Biochemist: The target is a DUF3850 domain-containing protein from Bacillota: MLHNLKINKVFFTPVLEQIKTFEIRKNDRDFHKGDNVILNEWDDKNQQYTGRNVKVEILYITDYEQKDNYVVFSFKMI

The starting antibody Fv, numbered sequentially along its heavy (HC) and light (LC) chains, is: VH: QVQLVQSGAEVKKPGASVKVSCKASGYTDPKAYMHWVRQAPGQGLEWMGYIYFGDGYTKYNEKFKGKATMTSDTSASTAYMELSSLRSDDTAVYYCARETKTEVGFHYWGQGTTVTVSS VL: DIVMTQSPSTLSASVGDRVTITCKASQSVVNMLAWYQQKPGKAPKLLISDAKKLQSGVPSRFSGSGSGTEFTLTISSLQPDDFATYFCQQAEGLPWTFGQGTKLEIK

A model of the two together, with the target as the first chain:
């Protein structure tokens, strides 16, 4: 399955540099291991997309110690 | 390339149940989803839910909870959908369909299974 | 649920015409939209992914445009093979939903 998400630009660069390899999200899209995610860089100050994105594949997902309907998933850039 | 072959047409009486099969052939990804889509006569398309072959996880459109039960046989590359307590308004064509994880949409469709419920 | 509304419900046109079908979403689906063609007795055929991406084997006279809440399928020069029913479908949020369909008929 393919998912299209915003990511605040403060978190985008660490993902691009492969330092930040996880996301914490409300599971409103029913994320699974093996799904692809497009992370679109979002400028919250200007309320617009910057035009940069990265594609990632979910490697591991858990709701352990999360609020109801929230998950943590790890990923690799693809 | 993936091909989806569904079981044949069914004629049932109200109150009965029916089980539709969908066999995938060609390349199959064990991290894949099988979706089910309903089309009543002369009507549009309705997404019913999916089963994930990786672990058998199911997600139902709330409209079809209690009506539809989705299962799979991973060793046979086959998904099943059972409709219970059939009513005349369950008369429809039922499709299985597969998406890819690279772009939006169902790239692969079964040929459809017509279920007719009449007294 | 995200409601997808197509217009028109029925469209009469002649070979060679330029036709436009619209799809409105009740909330933003960004670009998570597909277009399908369906002929009687057949499964739907995927024409366009990601609002604008033409599928392999689909004639270049088909195009998609739009983002957010408004989307358009255009056939630049209608051919006999194009008389069918067309559906949009969003994949932004569960449950995934389809438009009610647009029947394209010969005039």
């Amino acid at each position: 399955m393919l998912h299209n998400l915003k990511i605040n630009k403060v978190f985008f660069t660490p993902v691009l540099e492969q330092i930040k390899t996880f996301e914490i999200r409300k599971n409103d899209r029913d994320f699974h291991k093996g799904d692809n995610v497009i992370l679109n860089e979002w400028d919250d100050k200007n309320q617009q997309y910057t035009g940069r994105n990265v594609k990632v594949e979910i490697l591991y997902i858990t709701d352990y110690e999360q609020k109801d309907n929230y998950v943590v998933f790890s990923f690799k850039m693809i | 390339q993936v091909q989806l072959v569904q079981s044949g047409a069914e004629v049932k009486k109200p109150g009965a149940s029916v089980k539709v099969s969908c066999k995938a052939s060609g390349y199959t990804d064990p991290k894949a989803y099988m979706h089910w889509v309903r089309q009543a006569p002369g009507q549009g398309l309705e997404w019913m839910g999916y089963i994930y072959f990786g672990d058998g996880y199911t997600k139902y459109n709330e409209k079809f909870k209690g009506k539809a039960t989705m299962t799979s046989d991973t060793s046979a590359s086959t998904a099943y959908m059972e409709l219970s307590s059939l009513r005349s308004d369950d008369t429809a064509v039922y499709y299985c369909a597969r998406e890819t994880k690279t772009e939006v949409g169902f790239h692969y469709w079964g040929q459809g299974t017509t279920v007719t419920v009449s007294s | 649920d995200i409601v997808m509304t197509q217009s028109p419900s029925t469209l009469s046109a002649s070979v060679g015409d330029r036709v436009t079908i619209t799809c409105k979403a009740s909330q933003s689906v960004v670009n998570m939209l597909a277009w399908y063609q369906q002929k009687p007795g057949k499964a739907p055929k995927l024409l366009i992914s990601d609002a604008k991406k033409l599928q392999s084997g689909v004639p270049s006279r088909f195009s998609g445009s739009g983002s957010g809440t408004e989307f358009t399928l255009t056939i630049s020069s209608l051919q006999p093979d194009d008389f069918a029913t067309y559906f949009c479908q969003q994949a932004e949020g569960l449950p995934w939903t389809f438009g009610q369909g647009t029947k394209l008929e010969i005039k």

Structural biologist: All structures and binding outcomes here are computer predictions rather than measurements.

Biochemist: What comes of mutating HC Tyr50 to Gly, HC Tyr57 to Trp and LC Leu94 to Ile?

Structural biologist: Predicted affinity is about unchanged, so the starting design remains the running best. Both tyrosines' hydrogen bonds to target Asp30 disappear, though Trp57 still lies against target His32. New contacts may compensate: Ile94, HC Trp47 and HC Lys59 gather around target Met1, and HC Asp55 hydrogen-bonds to target His32.

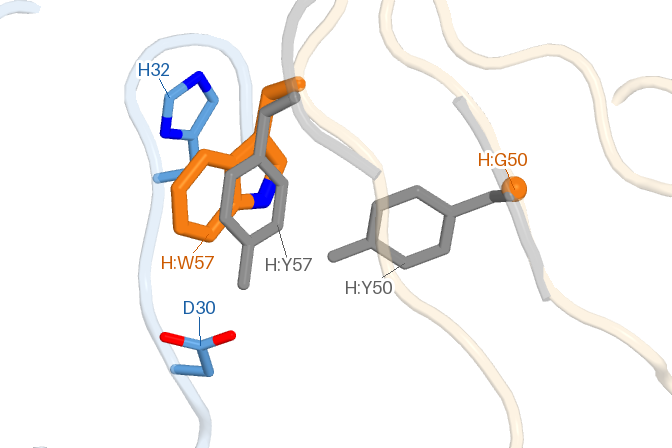
HC Tyr57 to Trp and Tyr50 to Gly, with old side chains gray, new ones orange, and target Asp30 and His32 blue. In every panel, a dashed line is a polar contact in that particular model; the text follows the consensus of the predictions, so the two can differ.

Biochemist: And HC Tyr57 to His, with LC Glu92 to Leu and Leu94 to Asp?

Structural biologist: That mutant ranks far lower. It has no reliable pose, so its contacts are unknown. Leucine cannot keep Glu92's salt bridge to target Arg29, and Asp94 might repel target Asp30, but these are only inferences.

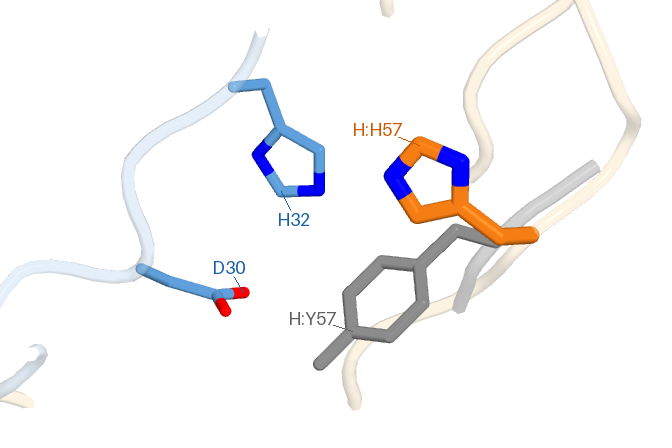
HC Tyr57 to His, overlaid on the earlier pose beside target Asp30 and His32.

Biochemist: What about HC Tyr57 to Leu, with LC Met32 to Ser and Glu92 to Leu?

Structural biologist: Predicted affinity falls. Leu57 touches target Asp30 without hydrogen-bonding to it, and Leu92 trades the salt bridge to target Arg29 for a backbone hydrogen bond. Ser32 bonds to target Asn4 but gives up methionine's packing against target Leu2. Any of these losses could contribute.

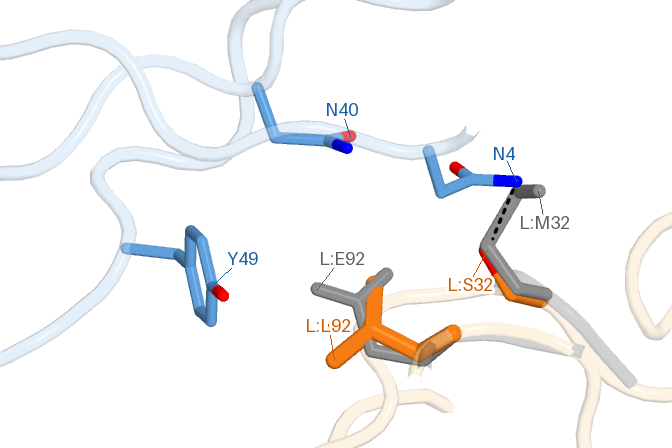
LC Glu92 to Leu and Met32 to Ser, with target Asn4, Asn40 and Tyr49.

Biochemist: How does HC Tyr33 to Gln fare with LC Val30 to Thr and Met32 to Ala?

Structural biologist: The combination is predicted to be damaging. Tyr33 rests against target Met1, His32 and Asp35, hydrogen-bonding to the latter two, whereas glutamine holds only Met1. Ala32 scarcely reaches target Asn4. Thr30 gains contact with target Tyr49, apparently too little to compensate.

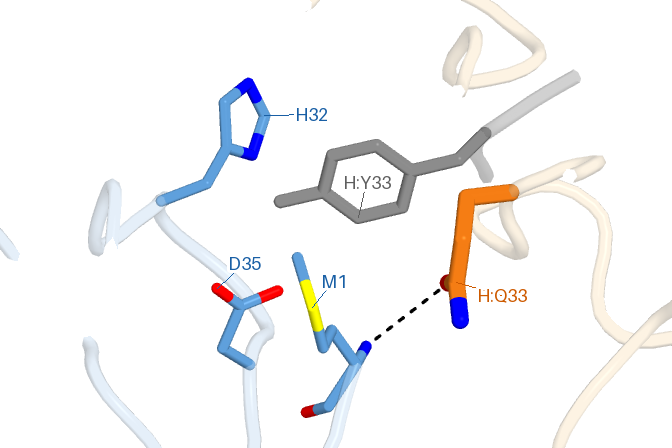
HC Tyr33 to Gln, with target Met1, His32 and Asp35.

Biochemist: Take HC Tyr50 to Arg, with LC Asn31 to Leu and Met32 to Leu.

Structural biologist: Predicted affinity is much lower, and no dependable structure emerges. Arginine may fit poorly where Tyr50's ring meets target Met1 and His32, but its effect cannot be separated from the LC mutations.

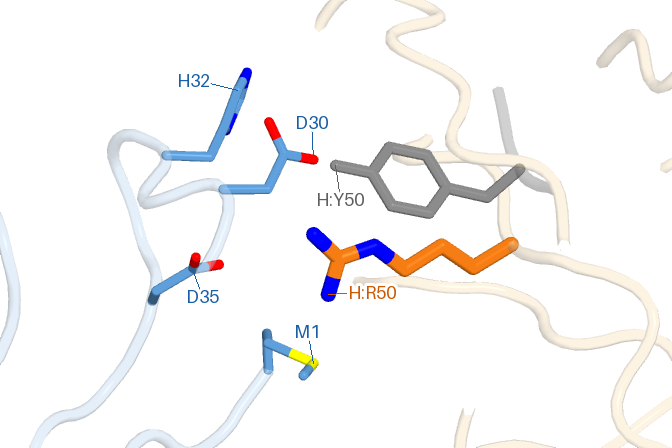
HC Tyr50 to Arg, with target Met1, Asp30, His32 and Asp35.

Biochemist: What of HC Lys101 to Asn and Thr102 to Glu, with LC Lys52 to Thr?

Structural biologist: This mutant ranks higher and becomes the running best. Asn101 loses the salt bridge to target Glu57 but preserves hydrogen bonds to target Gly34 and Asn36. Glu102 pairs with target Lys55, where threonine hardly engaged the surface, and HC Lys31 gains contact with target Gly34. Thr52 makes no lasting contact. The new charge pair is a plausible contributor, though not isolated.

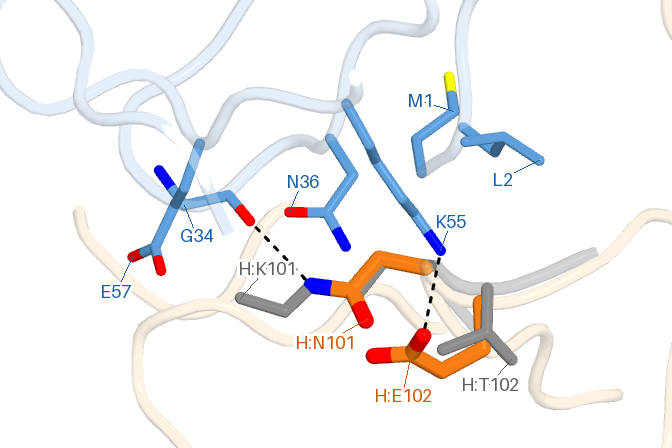
HC Lys101 to Asn and Thr102 to Glu, with target Gly34, Asn36, Lys55 and Glu57.

Biochemist: On that background, HC Tyr50 to Leu, with LC Asn31 to Pro and Leu94 to Tyr?

Structural biologist: Predicted affinity falls sharply. Leu50 only grazes target Met1 and has no hydroxyl for target Asp30, while position 94 shifts from that aspartate to target Arg29. The salt bridges from HC Lys31 to target Glu57 and HC Glu102 to target Lys55 also vanish, suggesting a wider disturbance.

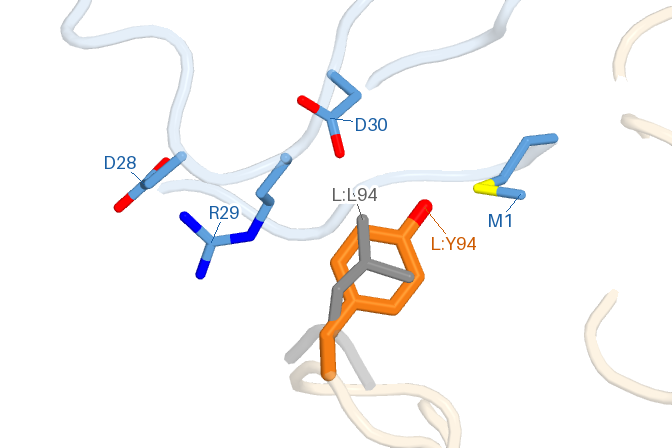
LC Leu94 to Tyr, with target Met1, Asp28, Arg29 and Asp30.

Biochemist: And HC Thr100 to Asn and Asn101 to Lys, with LC Glu92 to Ser?

Structural biologist: It ranks far below the running best, without a trustworthy pose to explain why. Lys101 fits in the starting design, so suspicion leans toward Asn100 or the loss of Glu92's pairing with target Arg29.

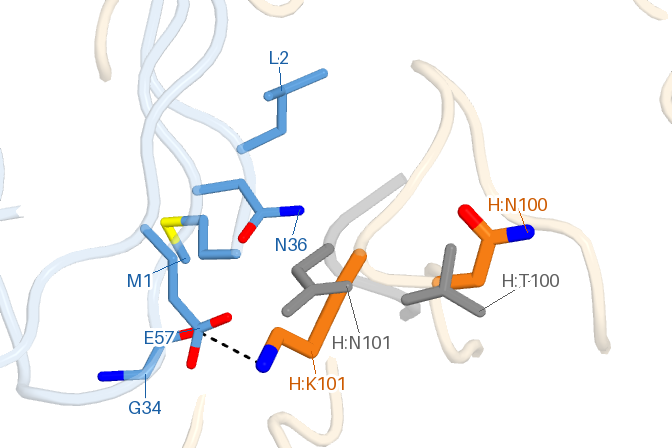
HC Asn101 to Lys and Thr100 to Asn, with target Met1, Gly34, Asn36 and Glu57.

Biochemist: What happens with HC Tyr33 to Ser and Tyr52 to Arg?

Structural biologist: Predicted affinity is lower. Serine seems too short to span target Met1, His32 and Asp35, and loses them all. Arg52 stays against target His32 but lacks the tyrosine's hydrogen bond to the backbone of target Lys33.

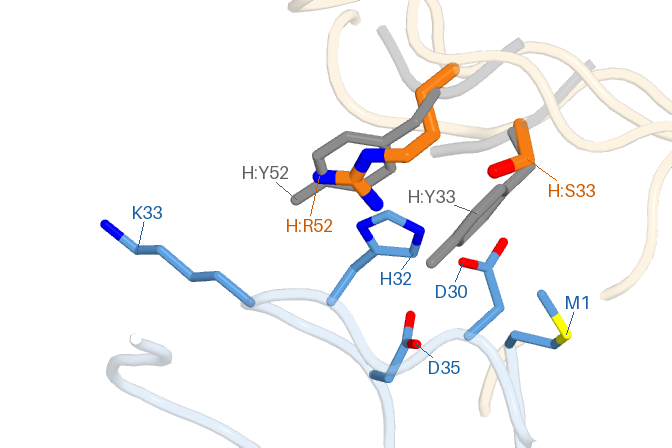
HC Tyr33 to Ser and Tyr52 to Arg, with target Met1, His32, Lys33 and Asp35.

Biochemist: How about HC Lys31 to Tyr and Tyr57 to Ser?

Structural biologist: Together they are predicted to be advantageous, and both carry forward. Tyr31 lies over target Lys33 and Gly34 as lysine did, minus the salt bridge to target Glu57. A neutral ring may sit more comfortably beside that target lysine. Ser57 leaves target Asp30 and hydrogen-bonds to target His32, while LC Leu94 moves onto target Arg29. Either mutation could be responsible.

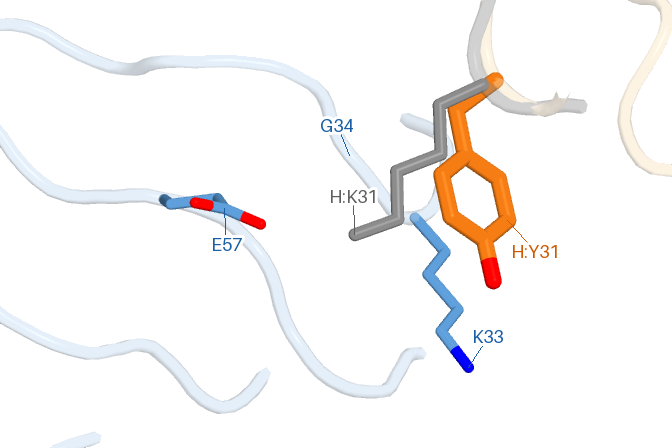
HC Lys31 to Tyr, with target Lys33, Gly34 and Glu57.

Biochemist: Then HC Lys59 to His and Glu102 to His?

Structural biologist: These are predicted to be tolerated, with no real gain, so the running best stands. Either residue at 59 merely brushes target Asp30. His102 replaces the salt bridge to target Lys55 with a backbone hydrogen bond, suggesting that the charge pair is dispensable.

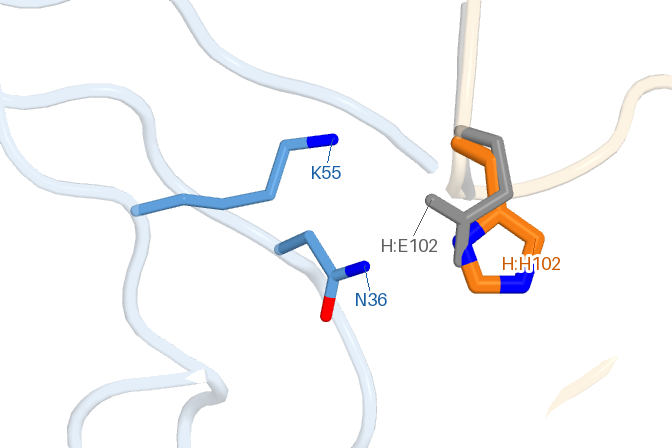
HC Glu102 to His, with target Asn36 and Lys55.

Biochemist: What about HC Gly54 to Ala and Asn101 to Lys, with LC Glu92 to Tyr?

Structural biologist: Predicted affinity rises, making this the running best. Lys101 recovers its salt bridge to target Glu57. Tyr92 gives up its predecessor's charge but hydrogen-bonds to target Arg29 and lies against both it and target Asn4. LC Val30 and Met32 gain contact with target Asn4 and His3 respectively, while Ala54 has no stable partner. Broader packing and the restored bridge may both help.

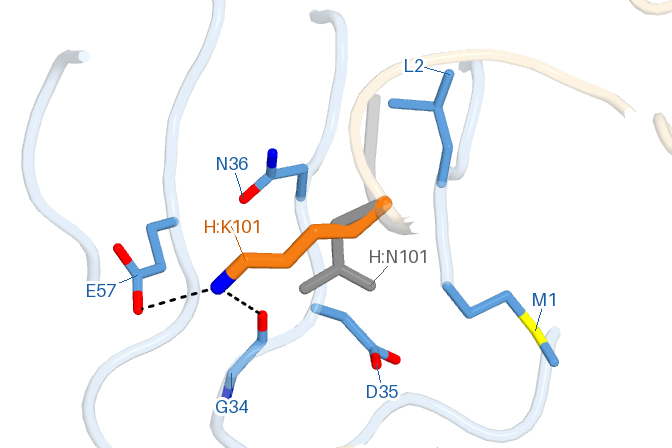
HC Asn101 to Lys, with target Met1, Gly34, Asn36 and Glu57.

Biochemist: And HC Tyr52 to His and Lys101 to Arg, with LC Trp96 to Arg?

Structural biologist: The mutant ranks lower. Arg101 reproduces lysine's contacts, so the cause probably lies elsewhere. His52 loses the hydrogen bond to the backbone of target Lys33, and Arg96 offers target Met1 little of tryptophan's broad nonpolar face.

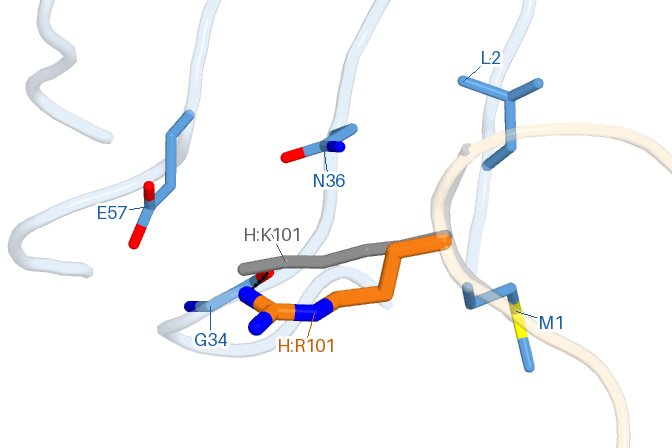
HC Lys101 to Arg, with target Met1, Gly34, Asn36 and Glu57.

Biochemist: Consider HC Tyr31 to Arg, Tyr33 to Gln and Glu103 to Leu.

Structural biologist: That set is predicted to be severely damaging. Arg31 gains a salt bridge to target Glu57, and position 103 remains at the edge of target Leu2. Gln33, however, abandons target His32 and Asp35 and hardly reaches target Met1, which is likely the main cost.

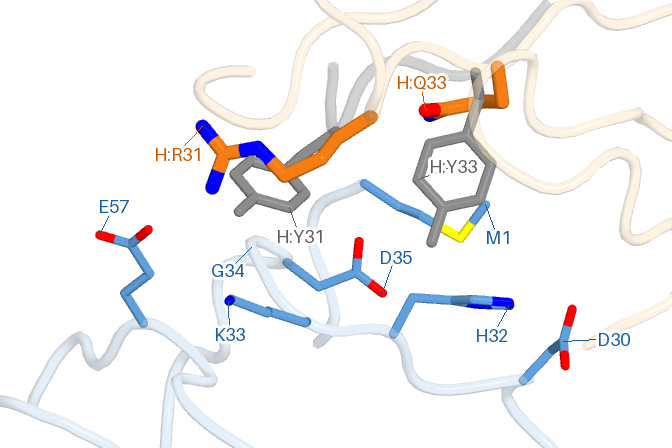
HC Tyr33 to Gln and Tyr31 to Arg, with target Met1, His32, Asp35 and Glu57.

Biochemist: What does HC Tyr31 to Glu do alongside LC Ala91 to Ile?

Structural biologist: Predicted affinity drops. Glu31 pairs with target Lys33 but also sits near target Glu57, where repulsion may offset the attraction. Ile91 adds bulk without engaging target Leu2 any better, and LC Val30 loses target Asn4.

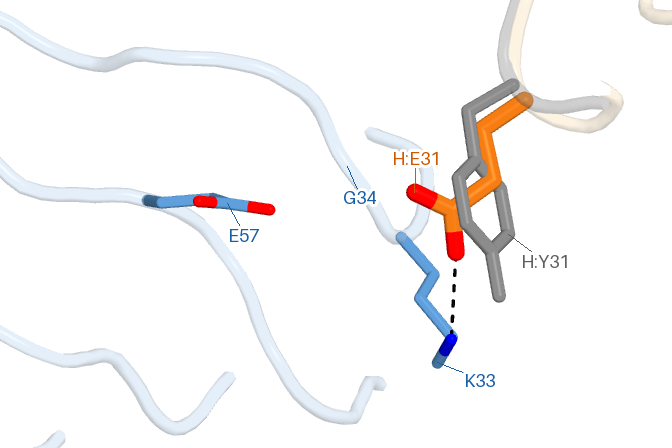
HC Tyr31 to Glu, with target Lys33, Gly34 and Glu57.

Biochemist: And HC Tyr31 to Ser, Tyr33 to Ser and Lys101 to Asn?

Structural biologist: It ranks much lower and yields no credible pose. Asn101 appears in earlier running bests, so the likelier problem is removing both rings that cover target Met1 and the stretch from His32 to Asp35.

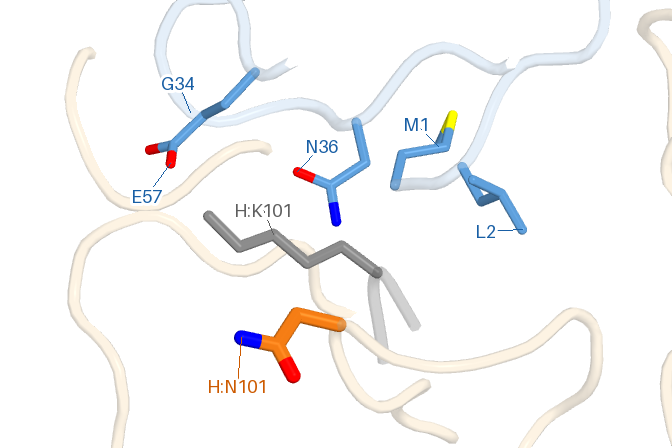
HC Lys101 to Asn, overlaid on the earlier pose beside target Met1, Gly34, Asn36 and Glu57.

Biochemist: Which design is best overall?

Structural biologist: The one carrying HC Lys31 to Tyr, Gly54 to Ala, Tyr57 to Ser and Thr102 to Glu, plus LC Lys52 to Thr and Glu92 to Tyr, with HC Lys101 restored. Its predicted affinity is far higher than the starting design's, and its interface is confidently modelled.

Its sequence is: VH: QVQLVQSGAEVKKPGASVKVSCKASGYTDPYAYMHWVRQAPGQGLEWMGYIYFADGSTKYNEKFKGKATMTSDTSASTAYMELSSLRSDDTAVYYCARETKEEVGFHYWGQGTTVTVSS VL: DIVMTQSPSTLSASVGDRVTITCKASQSVVNMLAWYQQKPGKAPKLLISDATKLQSGVPSRFSGSGSGTEFTLTISSLQPDDFATYFCQQAYGLPWTFGQGTKLEIK

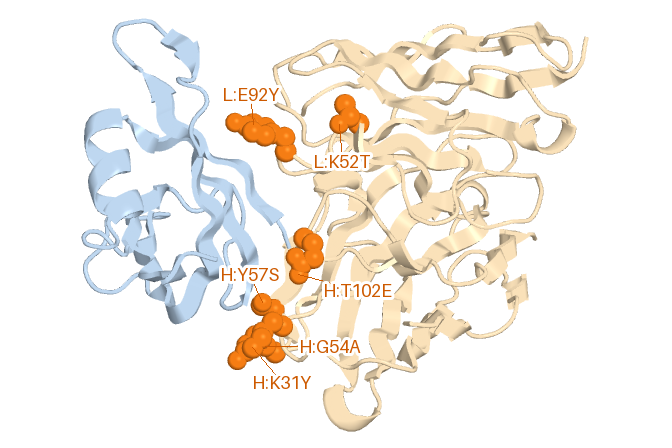
The final complex, with the target pale blue, the binder pale orange and side chains that differ from the start as orange spheres.

Biochemist: So what does this target want from a binder?

Structural biologist: The predictions favor enclosing target Met1 with HC Tyr33, Tyr50, Glu99 and Lys101 and LC Trp96. They also favor rings that both pack and hydrogen-bond: HC Tyr33 at target His32 and Asp35, HC Tyr52 at target His32 and the Lys33 backbone, and LC Tyr92 at target Arg29. A long positive side chain at HC 101 reaches target Glu57, though asparagine also serves. A neutral ring at HC 31, a small polar residue at HC 57 and methionine at LC 32, along the target's first strand, complete the preferred surface.

The clearest thing to avoid is replacing HC Tyr33, since every mutant lacking it ranks lower. The predictions also disfavor an acid at HC 31, arginine at LC 96, shrinking LC Met32, and leucine or serine at LC 92. Because all these mutations come in combinations, each single-position preference remains an inference.